Client: Which surface of the target does this antibody Fv cover?

Consultant: A mostly helical patch of the SCP2 sterol-binding domain-containing protein from a Chloroflexota bacterium, with an adjoining loop. All structures and binding effects here are computed predictions, with no experimental measurements behind them.

Client: I number each chain sequentially. The target is: MPRVSSVAEVFAAMPQVFVPENAAGVNAVLQFDISGEGGGQWNVTVADKQVKVAEGAAASPTMVLAIAAGDYLAMINGESNPMNLFMQGKIKLTGDMQMALKMQSMFKMA

The starting design is: VH: QVKLVQSGAEVKKPGASVKVSCKASGYTITEHSTAWVRQAPGQGLEWIGEIFINNDFTNYAQKFQGRATMTADTSTSTVYMELSSLRSEDTAVYYCARRNANISGTDVWGQGTTVTVSS VL: DIQMTQSPSSLSASVGDRVTITCQASQDIGFNLNWYQQKPGKAPKLLIYYASKLQSGVPSRFSGSGSGTDYTFTISSLQPEDIATYYCQQGHNFRETFGGGTKVEIK

Backbone model:
């Protein structure tokens, strides 16, 4: 993924970085709760090897990823390691943990 | 001093299980993750899995899913790895190692535990 | 899983020589590449993390570089105590993988 300067750019780019080959059999709604300046809520639906990105909260998400906007951008831009952020409590995951692991392979996010 | 001390060598028969302990000192095991890596005689390093105690999350390499189980006892600062249904191909030195949450590397390694599987 | 192709599998060099080892990842790993040294009979030791950052206490003759899928480890002037096997390891996702290793010997 090219370097991004805003959270909105990340979600706008998700269809371009989606890897359909890794999404076989996946039917999930991925909720992203991005806190702080420049944040917001996005939901990402993966079904039939296709992806749809929308603003706002999903009614029944498969999983929720919560992170501050600055940490999210640092992670996407390859400036912070996702596992370090997870261990430090800066990434919070709830819901289907197996889907959270699959998300890593479905998007070329850094 | 940050240190990982592992339990002693084990000799097992095929079909048995082994449980290796890894006692940490000099740091809080819930603040970092613990990885397990093995090395068969004359071979390279093979990642088995990793436990994130504070996150209640354990992740295994696909080949070990269903055979490896990692647990922790925070009161004794000890992490365990149990490998079941042992085969001769499981003969290896087993290492525990700390993945430091403040860097992206595995910076502290135990001394290794030799597990030999033979009939 | 992300595959790591490490080259060469072994090498022999003289004291004072520059030694270069490479690792290629099957996908972009965003600088999440570590280098380890393992001496015979010992546990691995972290030398380089995040592609280029030198671990505390590691001599400055060791260095790392690279990005994307291609990473390089260098010993600027080989010393007798550097006889070891060297491993790269990606930490980009939750399922880490090691390269096959490079055995370094003195001529």
């Amino acid at each position: 993924m090219p370097r991004v300067s805003s959270v909105a750019e990340v979600f706008a780019a998700m269809p371009q970085v989606f890897v359909p080959e890794n999404a076989a059999g996946v039917n999930a709604v991925l909720q992203f709760d991005i806190s702080g300046e420049g944040g917001g809520q996005w939901n990402v639906t993966v079904a039939d090897k296709q992806v749809k990105v929308a603003e706002g909260a999903a009614a029944s998400p498969t999983m929720v990823l919560a992170i501050a906007a600055g940490d999210y951008l640092a992670m996407i831009n390859g400036e912070s390691n996702p596992m370090n952020l997870f261990m430090q409590g800066k990434i919070k995951l709830t819901g289907d943990m197996q889907m959270a692991l699959k998300m890593q392979s479905m998007f070329k996010m850094a | 001093q940050v240190k990982l001390v592992q339990s002693g060598a084990e000799v097992k028969k095929p079909g048995a299980s082994v449980k290796v302990s890894c006692k940490a000192s000099g740091y809080t095991i819930t603040e970092h993750s613990t990885a397990w890596v093995r090395q068969a005689p004359g071979q390279g390093l093979e990642w088995i899995g990793e436990i994130f105690i504070n996150n209640d999350f354990t992740n295994y390499a696909q080949k070990f899913q269903g055979r490896a189980t990692m647990t922790a006892d925070t009161s004794t600062s000890t992490v365990y790895m149990e490998l079941s249904s042992l085969r001769s191909e499981d003969t290896a030195v087993y290492y525990c190692a700390r993945r430091n949450a403040n860097i992206s590397g595995t910076d502290v390694w135990g001394q290794g535990t030799t597990v030999t599987v033979s009939s | 899983d992300i595959q790591m192709t490490q080259s060469p599998s072994s090498l022999s060099a003289s004291v004072g020589d520059r030694v270069t080892i490479t690792c290629q990842a099957s996908q972009d790993i965003g600088f999440n590449l570590n280098w380890y040294q393992q001496k015979p009979g010992k546990a691995p030791k972290l030398l380089i993390y995040y592609a280029s950052k030198l671990q505390s206490g590691v001599p400055s003759r060791f260095s790392g570089s690279g990005s994307g899928t291609d990473y390089t480890f260098t010993i600027s002037s080989l010393q007798p105590e550097d006889i070891a096997t060297y491993y790269c390891q990606q930490g980009h996702n939750f399922r880490e993988t090691f390269g096959g290793g490079t055995k370094v010997e003195i001529k």

The first trial is light N32->L. The asparagine hydrogen-bonds to target N81.

Consultant: Predicted affinity decreases, and no reliable binding pose emerges. Leucine is similar in size but cannot make that hydrogen bond, which probably explains the loss.

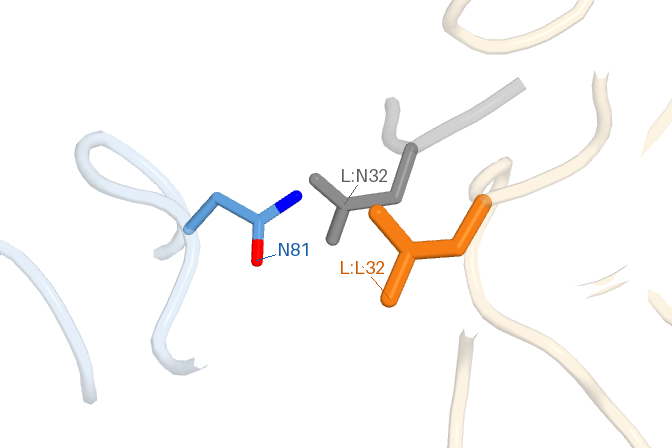
Light N32->L beside target N81, with the old side chain gray, the new one orange and target residues blue. Each close-up shows one of several predicted models, with close polar atoms joined by dashes; the text counts only contacts that most of the models share.

Client: What about heavy I103->F? The isoleucine's backbone hydrogen-bonds to target N84.

Consultant: The calculation disfavors it and leaves the pose uncertain. Phenylalanine could make the same backbone bond, so the ring may be awkward to accommodate.

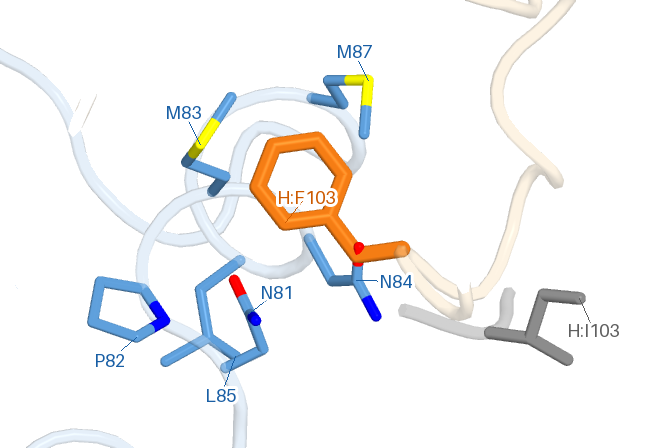
Heavy I103->F near target N81, M83 and N84.

Client: Light N93 only grazes target M83 and Q104. What does N93->T do?

Consultant: The modelled interface improves, and this becomes the current lead. Threonine rests against Q104, its compact, branched side chain apparently fitting more snugly.

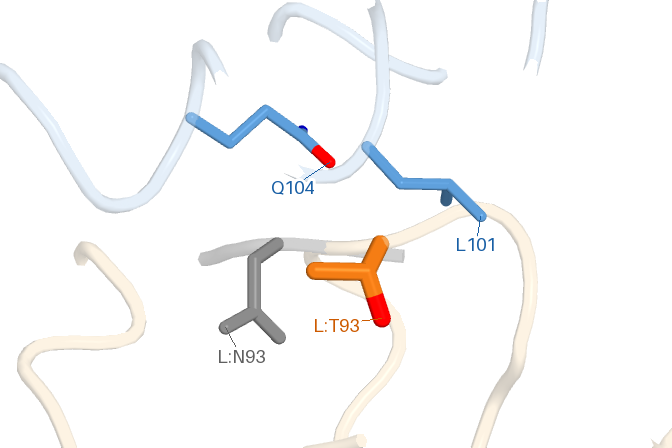
Light N93->T with target L101 and Q104.

Client: Next is light H92->R. In the current lead, the histidine's backbone bonds to target Q104.

Consultant: It is expected to enhance affinity and is carried forward. Arginine keeps that bond and adds one to the backbone of target I76, plausibly thanks to its long reach. Elsewhere, backbone bonds form from heavy A101 to target N84 and from light F31 to target G78.

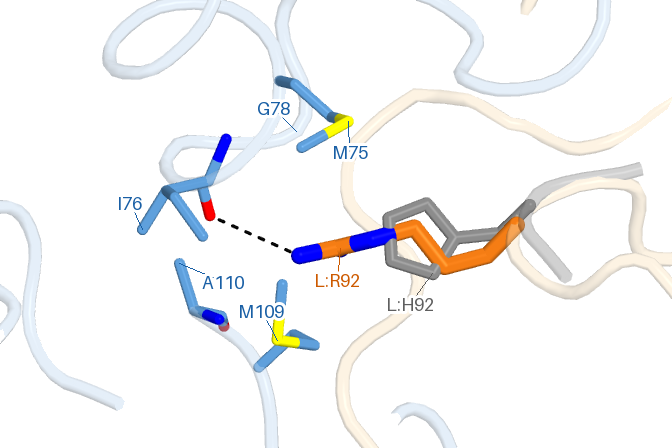
Light H92->R near target M75, I76 and G78.

Client: And heavy S104->F, where serine sits against target N81?

Consultant: That is predicted to destabilize the complex greatly, with no dependable pose. The space beside N81 is probably too tight for a ring.

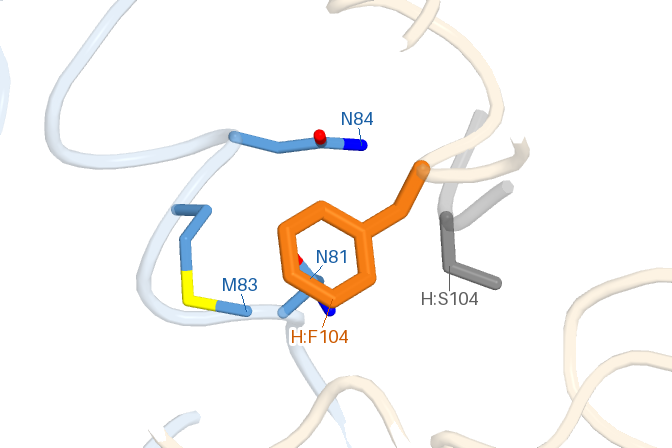
Heavy S104->F with target N81, M83 and N84.

Client: Take heavy N100->S + light N32->D. N100 brushes target N84 and M87, while N32 bonds to target N81.

Consultant: Predicted affinity decreases sharply, and the pose is unresolved. Aspartate brings a charge and lacks the amide's hydrogen-bond donor, which could disturb the pairing with N81, but either swap may be responsible.

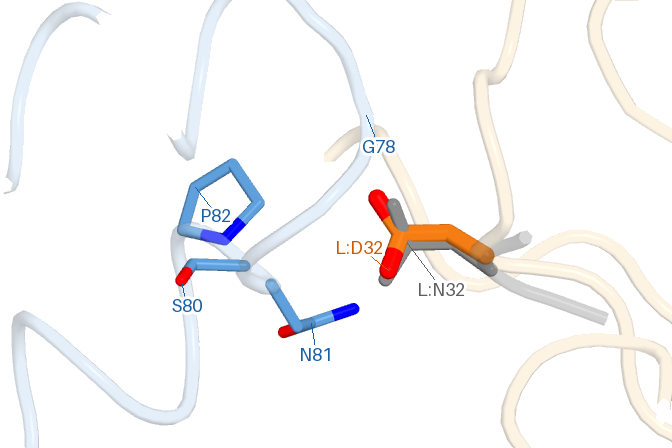
Light N32->D near target G78, S80 and N81.

Client: Heavy R99 lies against target M83 and M87. How does R99->H fare?

Consultant: It is strongly disfavored by the calculation, which finds no convincing pose. Histidine likely cannot replace the long, flexible chain that arginine lays along those methionines.

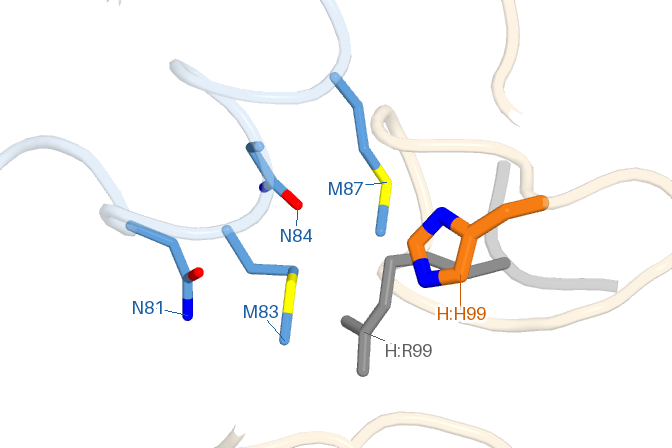
Heavy R99->H with target N81, M83 and M87.

Client: What about heavy N102->Q? The asparagine has only glancing contact with target N84 and Q88.

Consultant: The modelled interface deteriorates. Glutamine skims the same residues, so the contacts do not explain why.

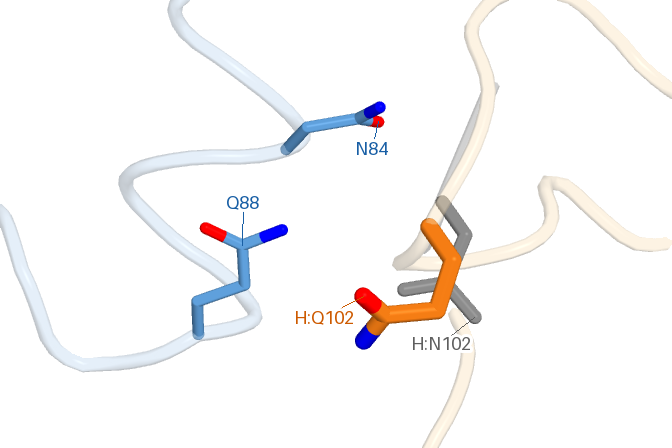
Heavy N102->Q beside target N84 and Q88.

Client: Now light G30->R + light F94->K. G30 grazes target G78. F94 nestles among target M83, F86, L101 and Q104, with a backbone bond to Q104.

Consultant: The pair is expected to reduce affinity greatly and yields no trustworthy pose. Putting a charge where a ring meets a largely hydrophobic patch is a plausible cause, though replacing the flexible glycine could also hurt.

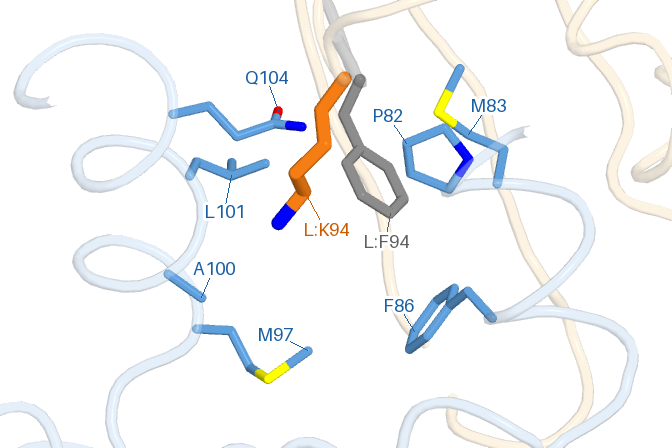
Light F94->K among target M83, F86, L101 and Q104.

Client: Consider heavy I103->P + light R92->H. I103 has its backbone bond to target N84, and R92 bonds to target I76 and Q104.

Consultant: The modelled interface deteriorates severely, with no settled pose. Returning to histidine undoes an earlier gain, and proline, which is rigid and has no backbone NH, may distort heavy CDR3. Their shares cannot be separated.

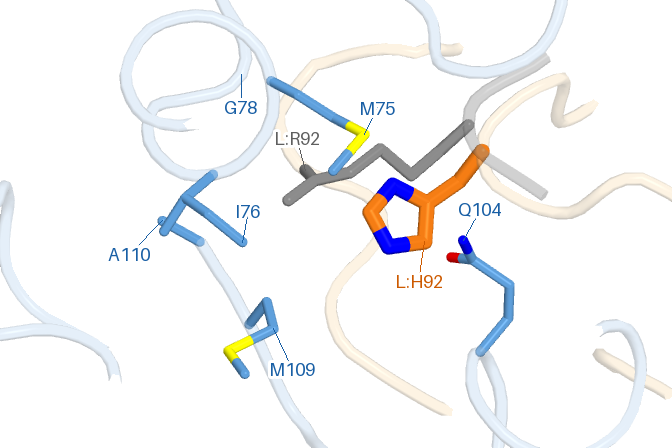
Light R92->H near target I76 and Q104.

Client: What happens with heavy S104->R, replacing the serine against target N81?

Consultant: Predicted affinity decreases steeply, and no credible pose appears. Arginine is polar yet fares badly like phenylalanine, suggesting that size is the shared problem.

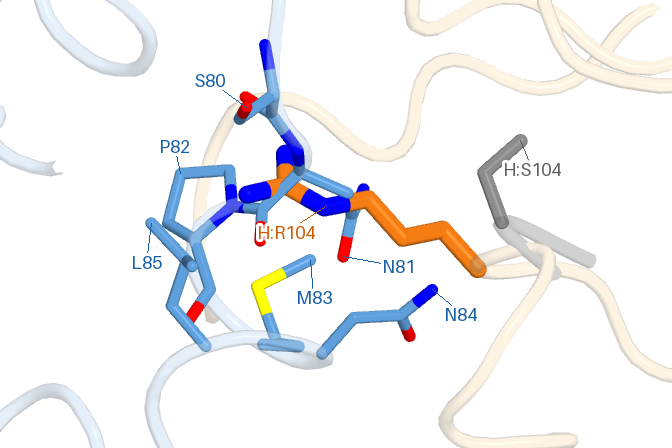
Heavy S104->R near target N81, M83 and N84.

Client: Light F31 contacts target E79 and bonds to target G78, backbone to backbone. Does F31->Y matter?

Consultant: Predicted affinity is essentially unchanged, so the current lead stays. Tyrosine preserves both interactions, and its hydroxyl seems to add nothing.

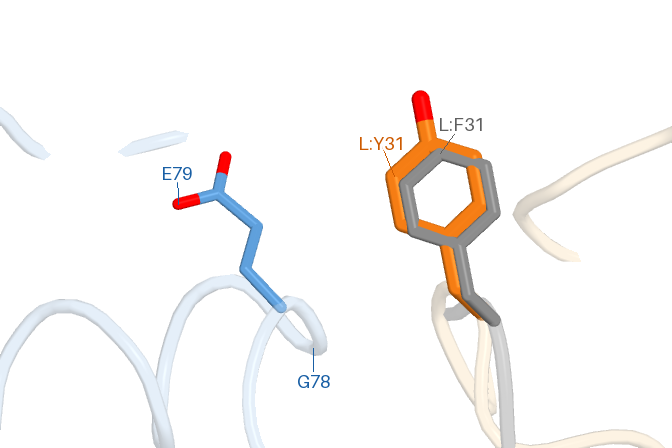
Light F31->Y with target G78 and E79.

Client: Next, heavy F52->S + light R92->K. F52 covers target M83, F86 and M87, while R92 bonds to target I76 and Q104.

Consultant: Together they are predicted to destabilize the complex substantially, and the pose shifts. Serine retains contact with M87 and bonds to its backbone, but lysine merely brushes target N81 and M83. Heavy S33 gains bonds to target Q88, while heavy F57 leaves target L101 and heavy R99 leaves both methionines. The new polar contacts apparently cannot compensate, though neither swap is isolated.

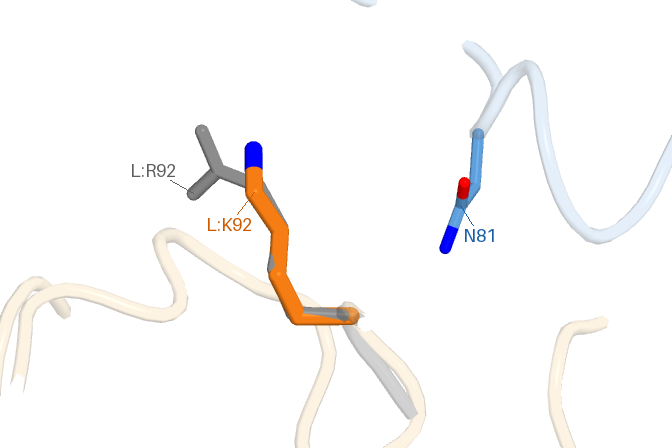
Light R92->K with target N81.

Client: And light N32->Q, lengthening the amide that bonds to target N81?

Consultant: This is expected to reduce affinity. Glutamine still bonds to N81 and also reaches the backbone of target G78, but light Y50 loses contact with target S80. The extra length may disturb its neighbors, so an added hydrogen bond is no guarantee of a gain.

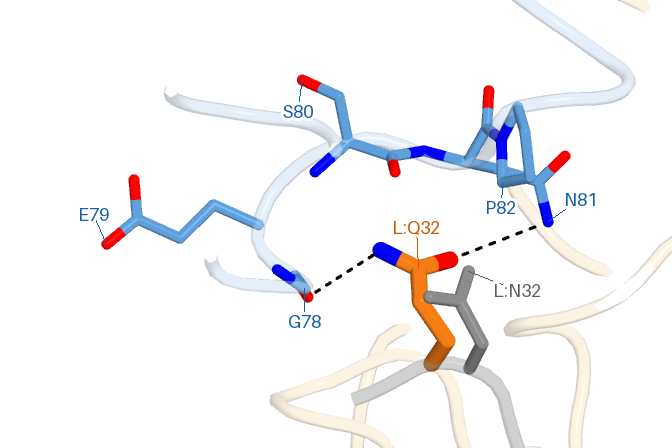
Light N32->Q near target G78, S80 and N81.

Client: What of heavy N100->S + light N32->A? Again, N100 skims target N84 and M87, and N32 bonds to target N81.

Consultant: The calculation strongly disfavors the pair and cannot place the binder reliably. Alanine cannot supply the side-chain bond to N81, which fits the other losses at light 32, but N100->S is never tested alone.

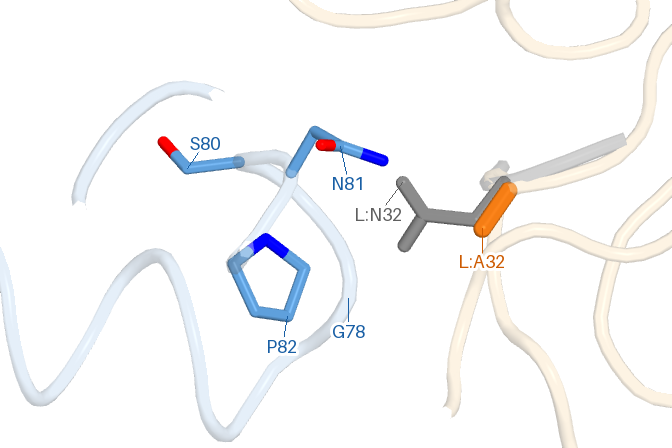
Light N32->A near target S80 and N81.

Client: How about light D28->F + light G91->N? D28 touches target A110, and G91's backbone bonds to target N81.

Consultant: Predicted affinity increases greatly, making this the current lead. Phenylalanine settles against target M1, N77 and G78. Asparagine keeps the backbone bond to N81 and adds one through its side chain, while light R92 gains a bond to the backbone of target M75. Both ring packing and polar pairing could contribute, so neither swap alone gets the credit.

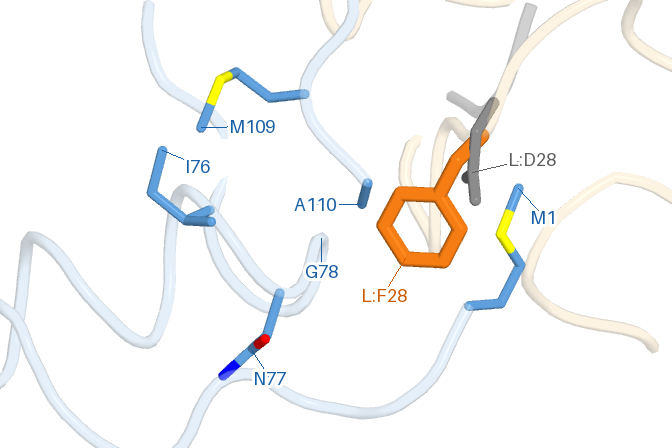
Light D28->F near target M1, N77 and G78.

Client: Which design comes out best overall?

Consultant: That one, combining light D28->F + G91->N + H92->R + N93->T with an unchanged heavy chain. Its modelled interface is confident and much improved over the start.

Its sequence is: VH: QVKLVQSGAEVKKPGASVKVSCKASGYTITEHSTAWVRQAPGQGLEWIGEIFINNDFTNYAQKFQGRATMTADTSTSTVYMELSSLRSEDTAVYYCARRNANISGTDVWGQGTTVTVSS VL: DIQMTQSPSSLSASVGDRVTITCQASQFIGFNLNWYQQKPGKAPKLLIYYASKLQSGVPSRFSGSGSGTDYTFTISSLQPEDIATYYCQQNRTFRETFGGGTKVEIK

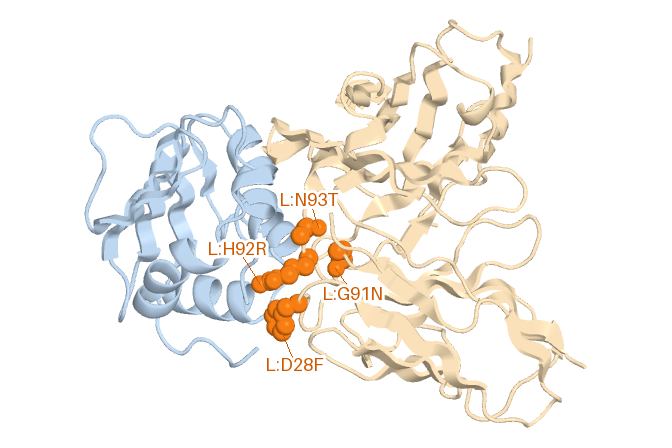
The whole final complex, with the target pale blue, the binder pale orange and side chains that differ from the start as orange spheres.

Client: So what does this target want from a binder?

Consultant: The predictions favor close polar partners around target N81: asparagine at light 32, a small serine at heavy 104 and the long arginine at heavy 99. They also favor arginine at light 92, reaching the target backbone at M75 and I76, and threonine at light 93 against target Q104. Phenylalanine at light 28 and asparagine at light 91 are supported as a pair.

The hydrophobic face formed by target M83, F86, M87 and L101 appears to suit the aromatic rings of heavy F52, heavy F57 and light F94, although none is tested alone. Light 31 accepts phenylalanine or tyrosine.

The calculations argue against bulk at heavy 104, phenylalanine at heavy 103, lengthening heavy N102, shortening heavy R99 and replacing light N32, even with another amide. More tentatively, they discourage trading the rings on that hydrophobic face for polar or charged side chains.